User: Here are the target, protein MIX23 from Heteroscleromorpha, and a 65-residue minibinder.

Target: MADPSSSVFPCGEFSEFKEALEAARKVDDGIIYRLNTSIPTLSFKNEISATEKCKGLYEEVNTVHATRRTGIQSCIEYTSTKIGALRSRRDQEPSNDKVMKDLRNEQTKLRLMKNELTVEDIARDRTMKVFKERCWQSFKPPNLQ

Starting design: NQAIKDQRESAKSMLKLLVRIQKEDRYDKRNGLGYSKEMRRALRKLAKLAVGNIKAMIKEAKEEQ

Modelled complex:
Amino acid sequence: MADPSSSVFPCGEFSEFKEALEAARKVDDGIIYRLNTSIPTLSFKNEISATEKCKGLYEEVNTVHATRRTGIQSCIEYTSTKIGALRSRRDQEPSNDKVMKDLRNEQTKLRLMKNELTVEDIARDRTMKVFKERCWQSFKPPNLQ
Amino acid sequence: NQAIKDQRESAKSMLKLLVRIQKEDRYDKRNGLGYSKEMRRALRKLAKLAVGNIKAMIKEAKEEQ
Repeated sequence: MADPSSSVFPCGEFSEFKEALEAARKVDDGIIYRLNTSIPTLSFKNEISATEKCKGLYEEVNTVHATRRTGIQSCIEYTSTKIGALRSRRDQEPSNDKVMKDLRNEQTKLRLMKNELTVEDIARDRTMKVFKERCWQSFKPPNLQ
Repeated sequence: NQAIKDQRESAKSMLKLLVRIQKEDRYDKRNGLGYSKEMRRALRKLAKLAVGNIKAMIKEAKEEQ
């Protein structure tokens, strides 16, 4: 059902979903590294450069988080739809052990994917903590977003 | 059992992140940078999710042979 070309992450097997998500999350380590190493110390010469670097890193944090969060939500929706179909089939085939097993496995997958939304927001908060520590003097992000 | 494997991998990943945040929080405290209420809240959320996965794995294992 899901079109892989329109999905950020594969939604079929949780292990493939998690592998792709973890790879995408490693980008955060690079952002944190650059926050810790690339923001020049404040001086009259360096103020504009620090502001531009901090603005760029802030936009990068928001973009990578939004992309990952949308990808996780898409797989949650796909999995929820599959669970609905399996529940209908369970009602039609109440003695079918395979349907019951598939339903249980998909329900577990859904719960784990929903946990990943919480983890995703934590990952953003962690990166934002470093951003505030390194960039607060150079760039204050808009409060409305 | 695939459900158990998936739950274990998810719990392991969340615990790794929890440990990493805890180490960073201890470093910040030792160096006078103060606590982050957001990171302390994050630690509690991760612990809760990881415990939930472990409980679900135990239930699943008891229902298997």

How does the binder sit?

Advisor: All structures and outcomes here are computed, not measured. On binder helix 1, D6, Q7 and S10 cover target F14, T108 and L112, and Q7 hydrogen-bonds to target R111. S13 hydrogen-bonds to target K18 and E22, while R20, E24 and D28 form salt bridges with target D29, R126 and K129, respectively. Helix 2 lays M39, A42, K45, L46 and L49 along the target from N115 to K129.

User: Tell me what R20→D with L49→W does to affinity.

Advisor: It sharply lowers predicted affinity. Binder position 20 loses its salt bridge to target D29, which an aspartate probably repels. Bulky W49 leaves target N115 and T118 for L112, and the binder shifts. Either replacement could be responsible.

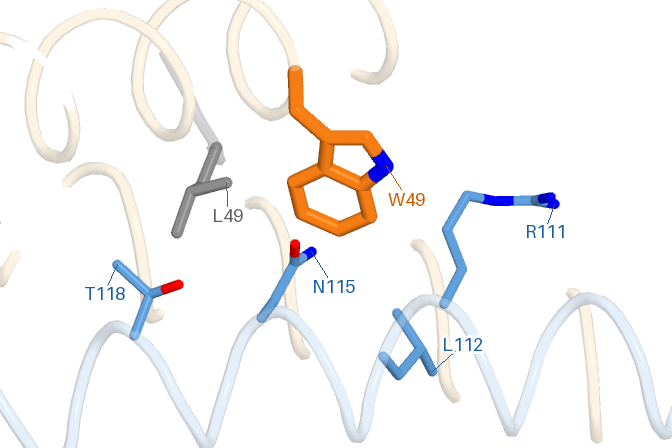
L49→W beside target R111, L112, N115 and T118, with the old side chain gray, the new orange and target residues blue. The close-ups each come from a single predicted structure, whose polar contacts are dashed; a bond that most other predictions lack is treated as absent in the text.

User: Describe the change in affinity from D6→S with E24→Y.

Advisor: Predicted affinity falls steeply. Binder S6 still touches target F14. Y24 hydrogen-bonds to target D29 and rests against I32 and R126, but that may not repay the lost salt bridge to R126.

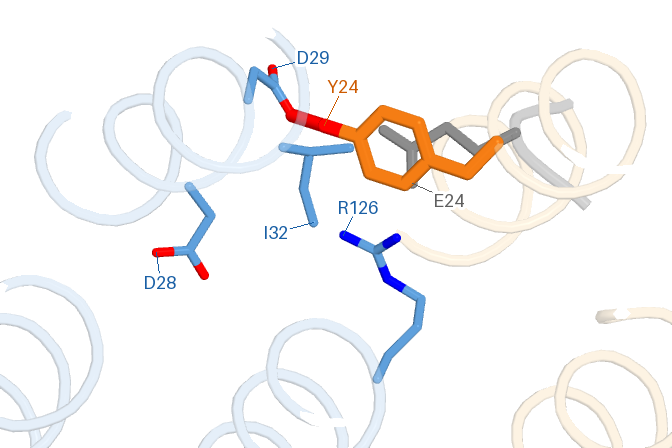
E24→Y near target D29, I32 and R126, with the old binder overlaid on the new pose.

User: Classify D6→Q with S10→I: affinity-enhancing, affinity-reducing or neutral?

Advisor: Strongly affinity-reducing, as modelled. This candidate has no reliable placement, so contacts cannot explain why. Isoleucine may be too large where binder S10 meets target F14 and L112.

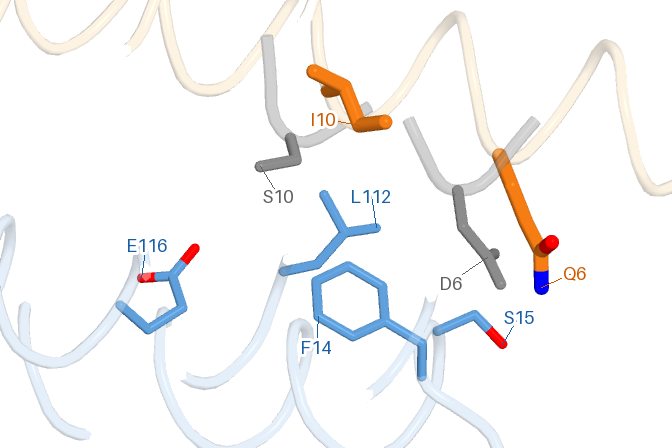
D6→Q and S10→I, overlaid on the earlier pose, near target F14 and L112.

User: Evaluate N53→R with A56→F, on helix 2: better binder, worse or equivalent?

Advisor: A much worse predicted binder. Binder N53 hydrogen-bonds to target R111 and N115; arginine loses both bonds and brings a positive charge near R111, suggesting repulsion. F56 finds no lasting partner.

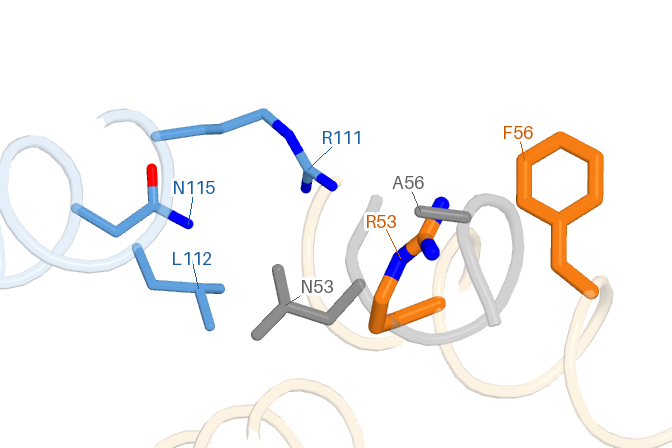
N53→R and A56→F near target R111, L112 and N115.

User: How would you describe the impact of R20→P with the loop replacement S36→W?

Advisor: Very negative, by prediction. Proline removes the salt bridge to target D29 and may distort helix 1, since it lacks a backbone hydrogen-bond donor. Binder W36 never settles against the target.

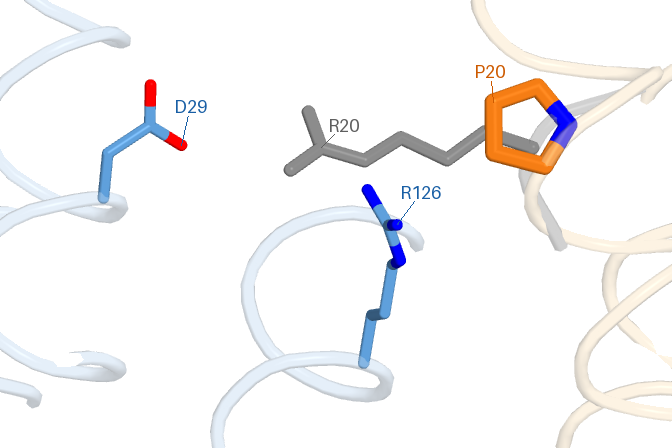
R20→P near target D29 and R126.

User: Judge D6→T with Q7→D: does binding drop?

Advisor: Yes, predicted binding drops greatly. Binder T6 touches target F14 and L112. D7 forms a salt bridge with target R111 but gives up glutamine's packing against T108 and L112, which may matter more.

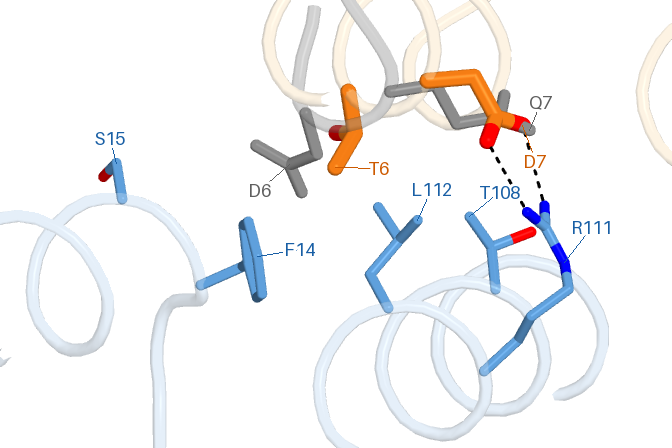
D6→T and Q7→D near target F14, T108, R111 and L112.

User: What does D6→F with M14→W, both on helix 1, do to affinity?

Advisor: It lowers expected affinity substantially. The original residues touch target F14 and V119, respectively. Two large rings might crowd the interface, but the pose is too uncertain to tell.

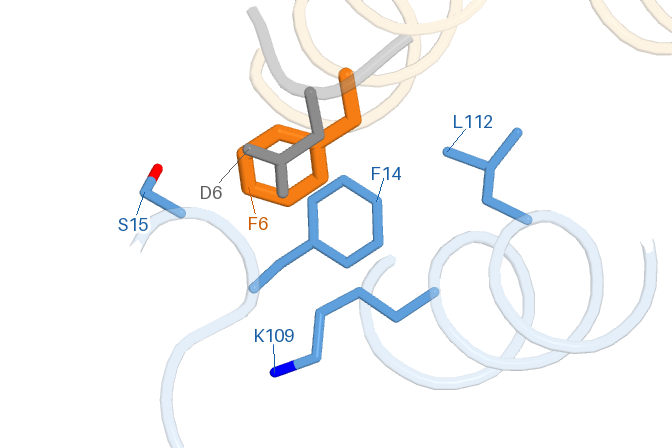
D6→F near target F14, S15, K109 and L112.

User: Describe the change from R20→Y with M39→Y.

Advisor: Predicted affinity falls a long way. Binder Y20 hydrogen-bonds to target R126 but cannot form a salt bridge with D29. Where flexible M39 spans target D125, R126 and K129, the stiffer tyrosine reaches only K129. Both losses plausibly contribute.

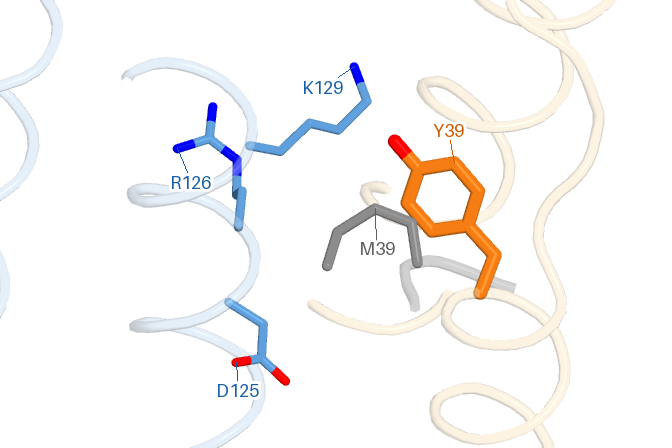
M39→Y near target D125, R126 and K129.

User: Classify D6→K with E60→I, late in helix 2.

Advisor: Strongly affinity-reducing, by computation. Beforehand, binder D6 lies against target F14 and E60 grazes target R104. This candidate cannot be placed confidently, leaving the cause unclear.

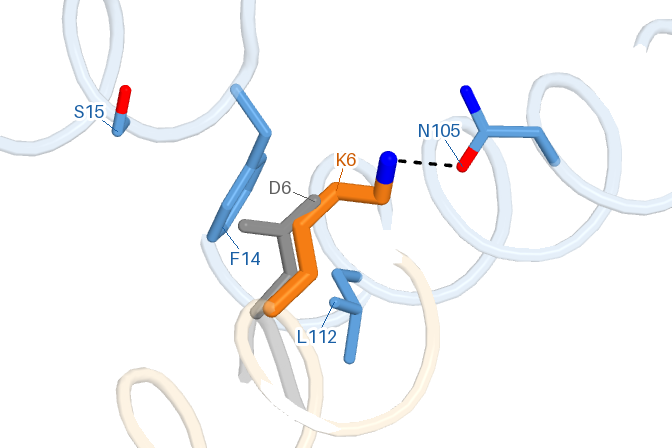
D6→K near target F14, S15, N105 and L112.

User: Evaluate L17→K with R20→Y, on helix 1.

Advisor: A worse predicted binder. Binder L17 only brushes the target. Lysine touches target V119 and pairs with E22, but nearby target K18 and R25 may repel it. Y20 again forfeits the bridge to target D29.

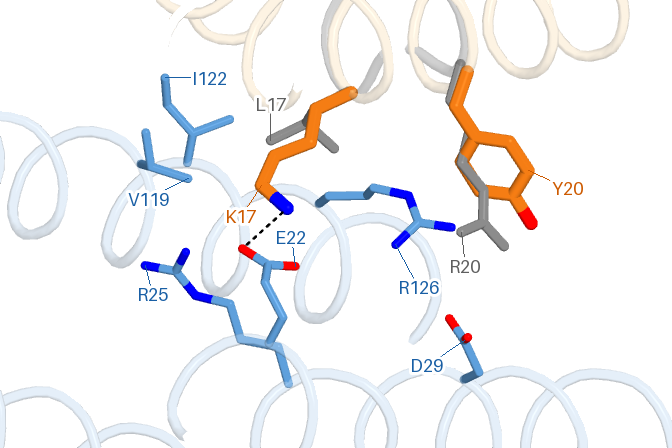
L17→K and R20→Y near target E22, R25, D29, V119 and R126.

User: What is the impact of D6→I with L49→T?

Advisor: The expected impact is strongly negative. No dependable pose emerges to explain it, though threonine is shorter than leucine and may cover target N115 and T118 poorly. The starting design remains the running best.

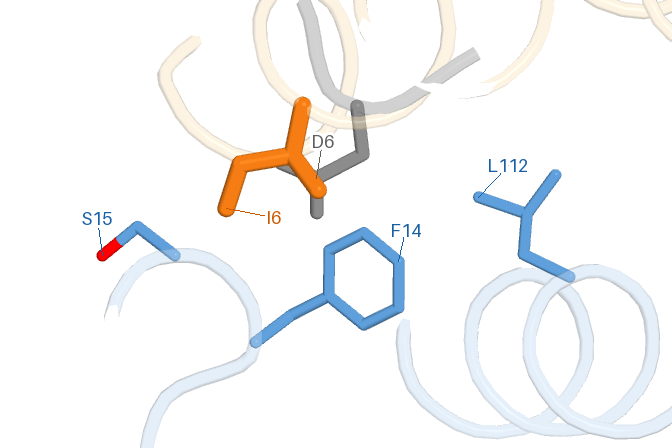
D6→I near target F14, S15 and L112.

User: Judge Y35→P, in the loop, with N53→E: does binding drop?

Advisor: No, predicted binding climbs, and this candidate becomes the running best. Binder E53 keeps the hydrogen bond to target N115, forms a salt bridge with R111 and touches L112. Given the arginine result, an acid seems to suit this site. Neither Y35 nor P35 holds a target contact, but proline could contribute by stiffening the loop.

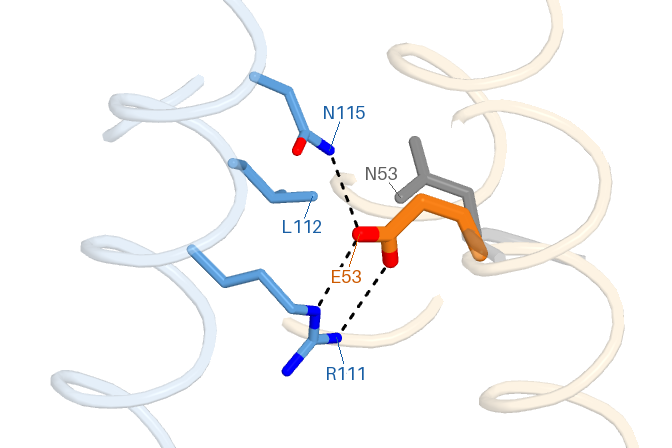
N53→E near target R111, L112 and N115.

User: Tell me what M14→H with G34→E, in the loop, does to affinity.

Advisor: It raises predicted affinity, and both replacements join the running best. Binder M14 packs against target V119, whereas histidine only skims that area, and E34 has no steady partner. Binder A3 gains contact with target T108 and K45 with target I122. Q7 regains a hydrogen bond to target R111 that the previous candidate lacks, while E53 loses its salt bridge. These contacts do not clearly explain the gain.

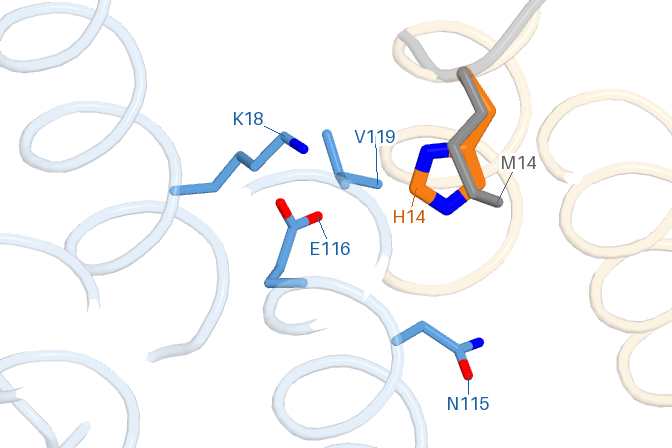
M14→H near target K18, N115, E116 and V119.

User: Describe the change from E53→Q with E60→R.

Advisor: Predicted affinity falls sharply. Binder Q53 loosens its hold on target L112 and N115. In the running best, E60 forms a salt bridge with target R104; arginine probably introduces repulsion there, despite hydrogen-bonding to target N105.

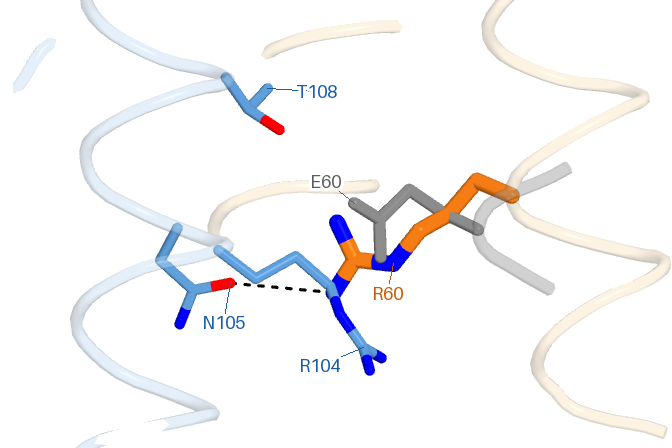
E60→R near target R104, N105 and T108.

User: Classify E34→M with E63→M, near the end of helix 2.

Advisor: About neutral, as predicted, so neither is kept. Binder M34 stays unengaged, and M63 turns a glancing contact with target R104 into packing, with no apparent net benefit.

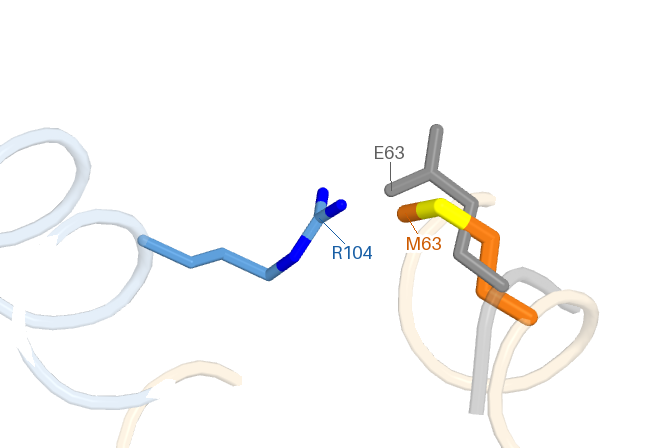
E63→M near target R104.

User: Evaluate R20→Y with K37→E, early in helix 2.

Advisor: A far worse modelled binder. Binder Y20 still lies against target R126 but loses the bridge to D29, and Q7 loses its packing against target T108 and L112. Position 37 has no stable contact either way, making Y20 the likelier cause.

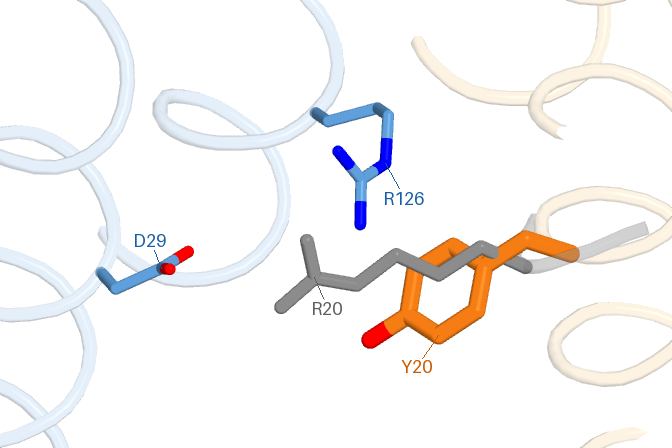
R20→Y near target D29 and R126.

User: Which design is best overall?

Advisor: The one carrying M14→H, G34→E, Y35→P and N53→E. It is predicted to bind far better than the start, with a confidently modelled interface.

Final design: NQAIKDQRESAKSHLKLLVRIQKEDRYDKRNGLEPSKEMRRALRKLAKLAVGEIKAMIKEAKEEQ

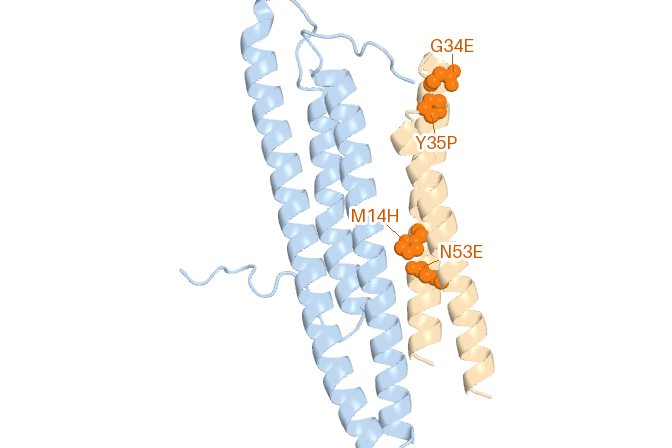
The final complex, with the target pale blue, the binder pale orange and the replaced side chains as orange spheres.

User: What does this target want from a binder?

Advisor: The predictions favor complementary charges: binder R20 facing target D29, and acids at 24, 28 and 60 facing target R126, K129 and R104. They favor glutamate at 53 beside target R111, L112 and N115. On helix 1, they favor keeping D6 and small S10 against target F14, with Q7 and S13 supplying hydrogen bonds. On helix 2, nonpolar M39, A42, L46 and L49 join K45 in covering the surface around target T118 and I122.

Replacements come in pairs, so individual effects remain inferences. Still, the predictions argue against replacing binder D6 or R20, putting positive charges at 17, 53 or 60, or placing aromatic rings at 24, 39 or 49.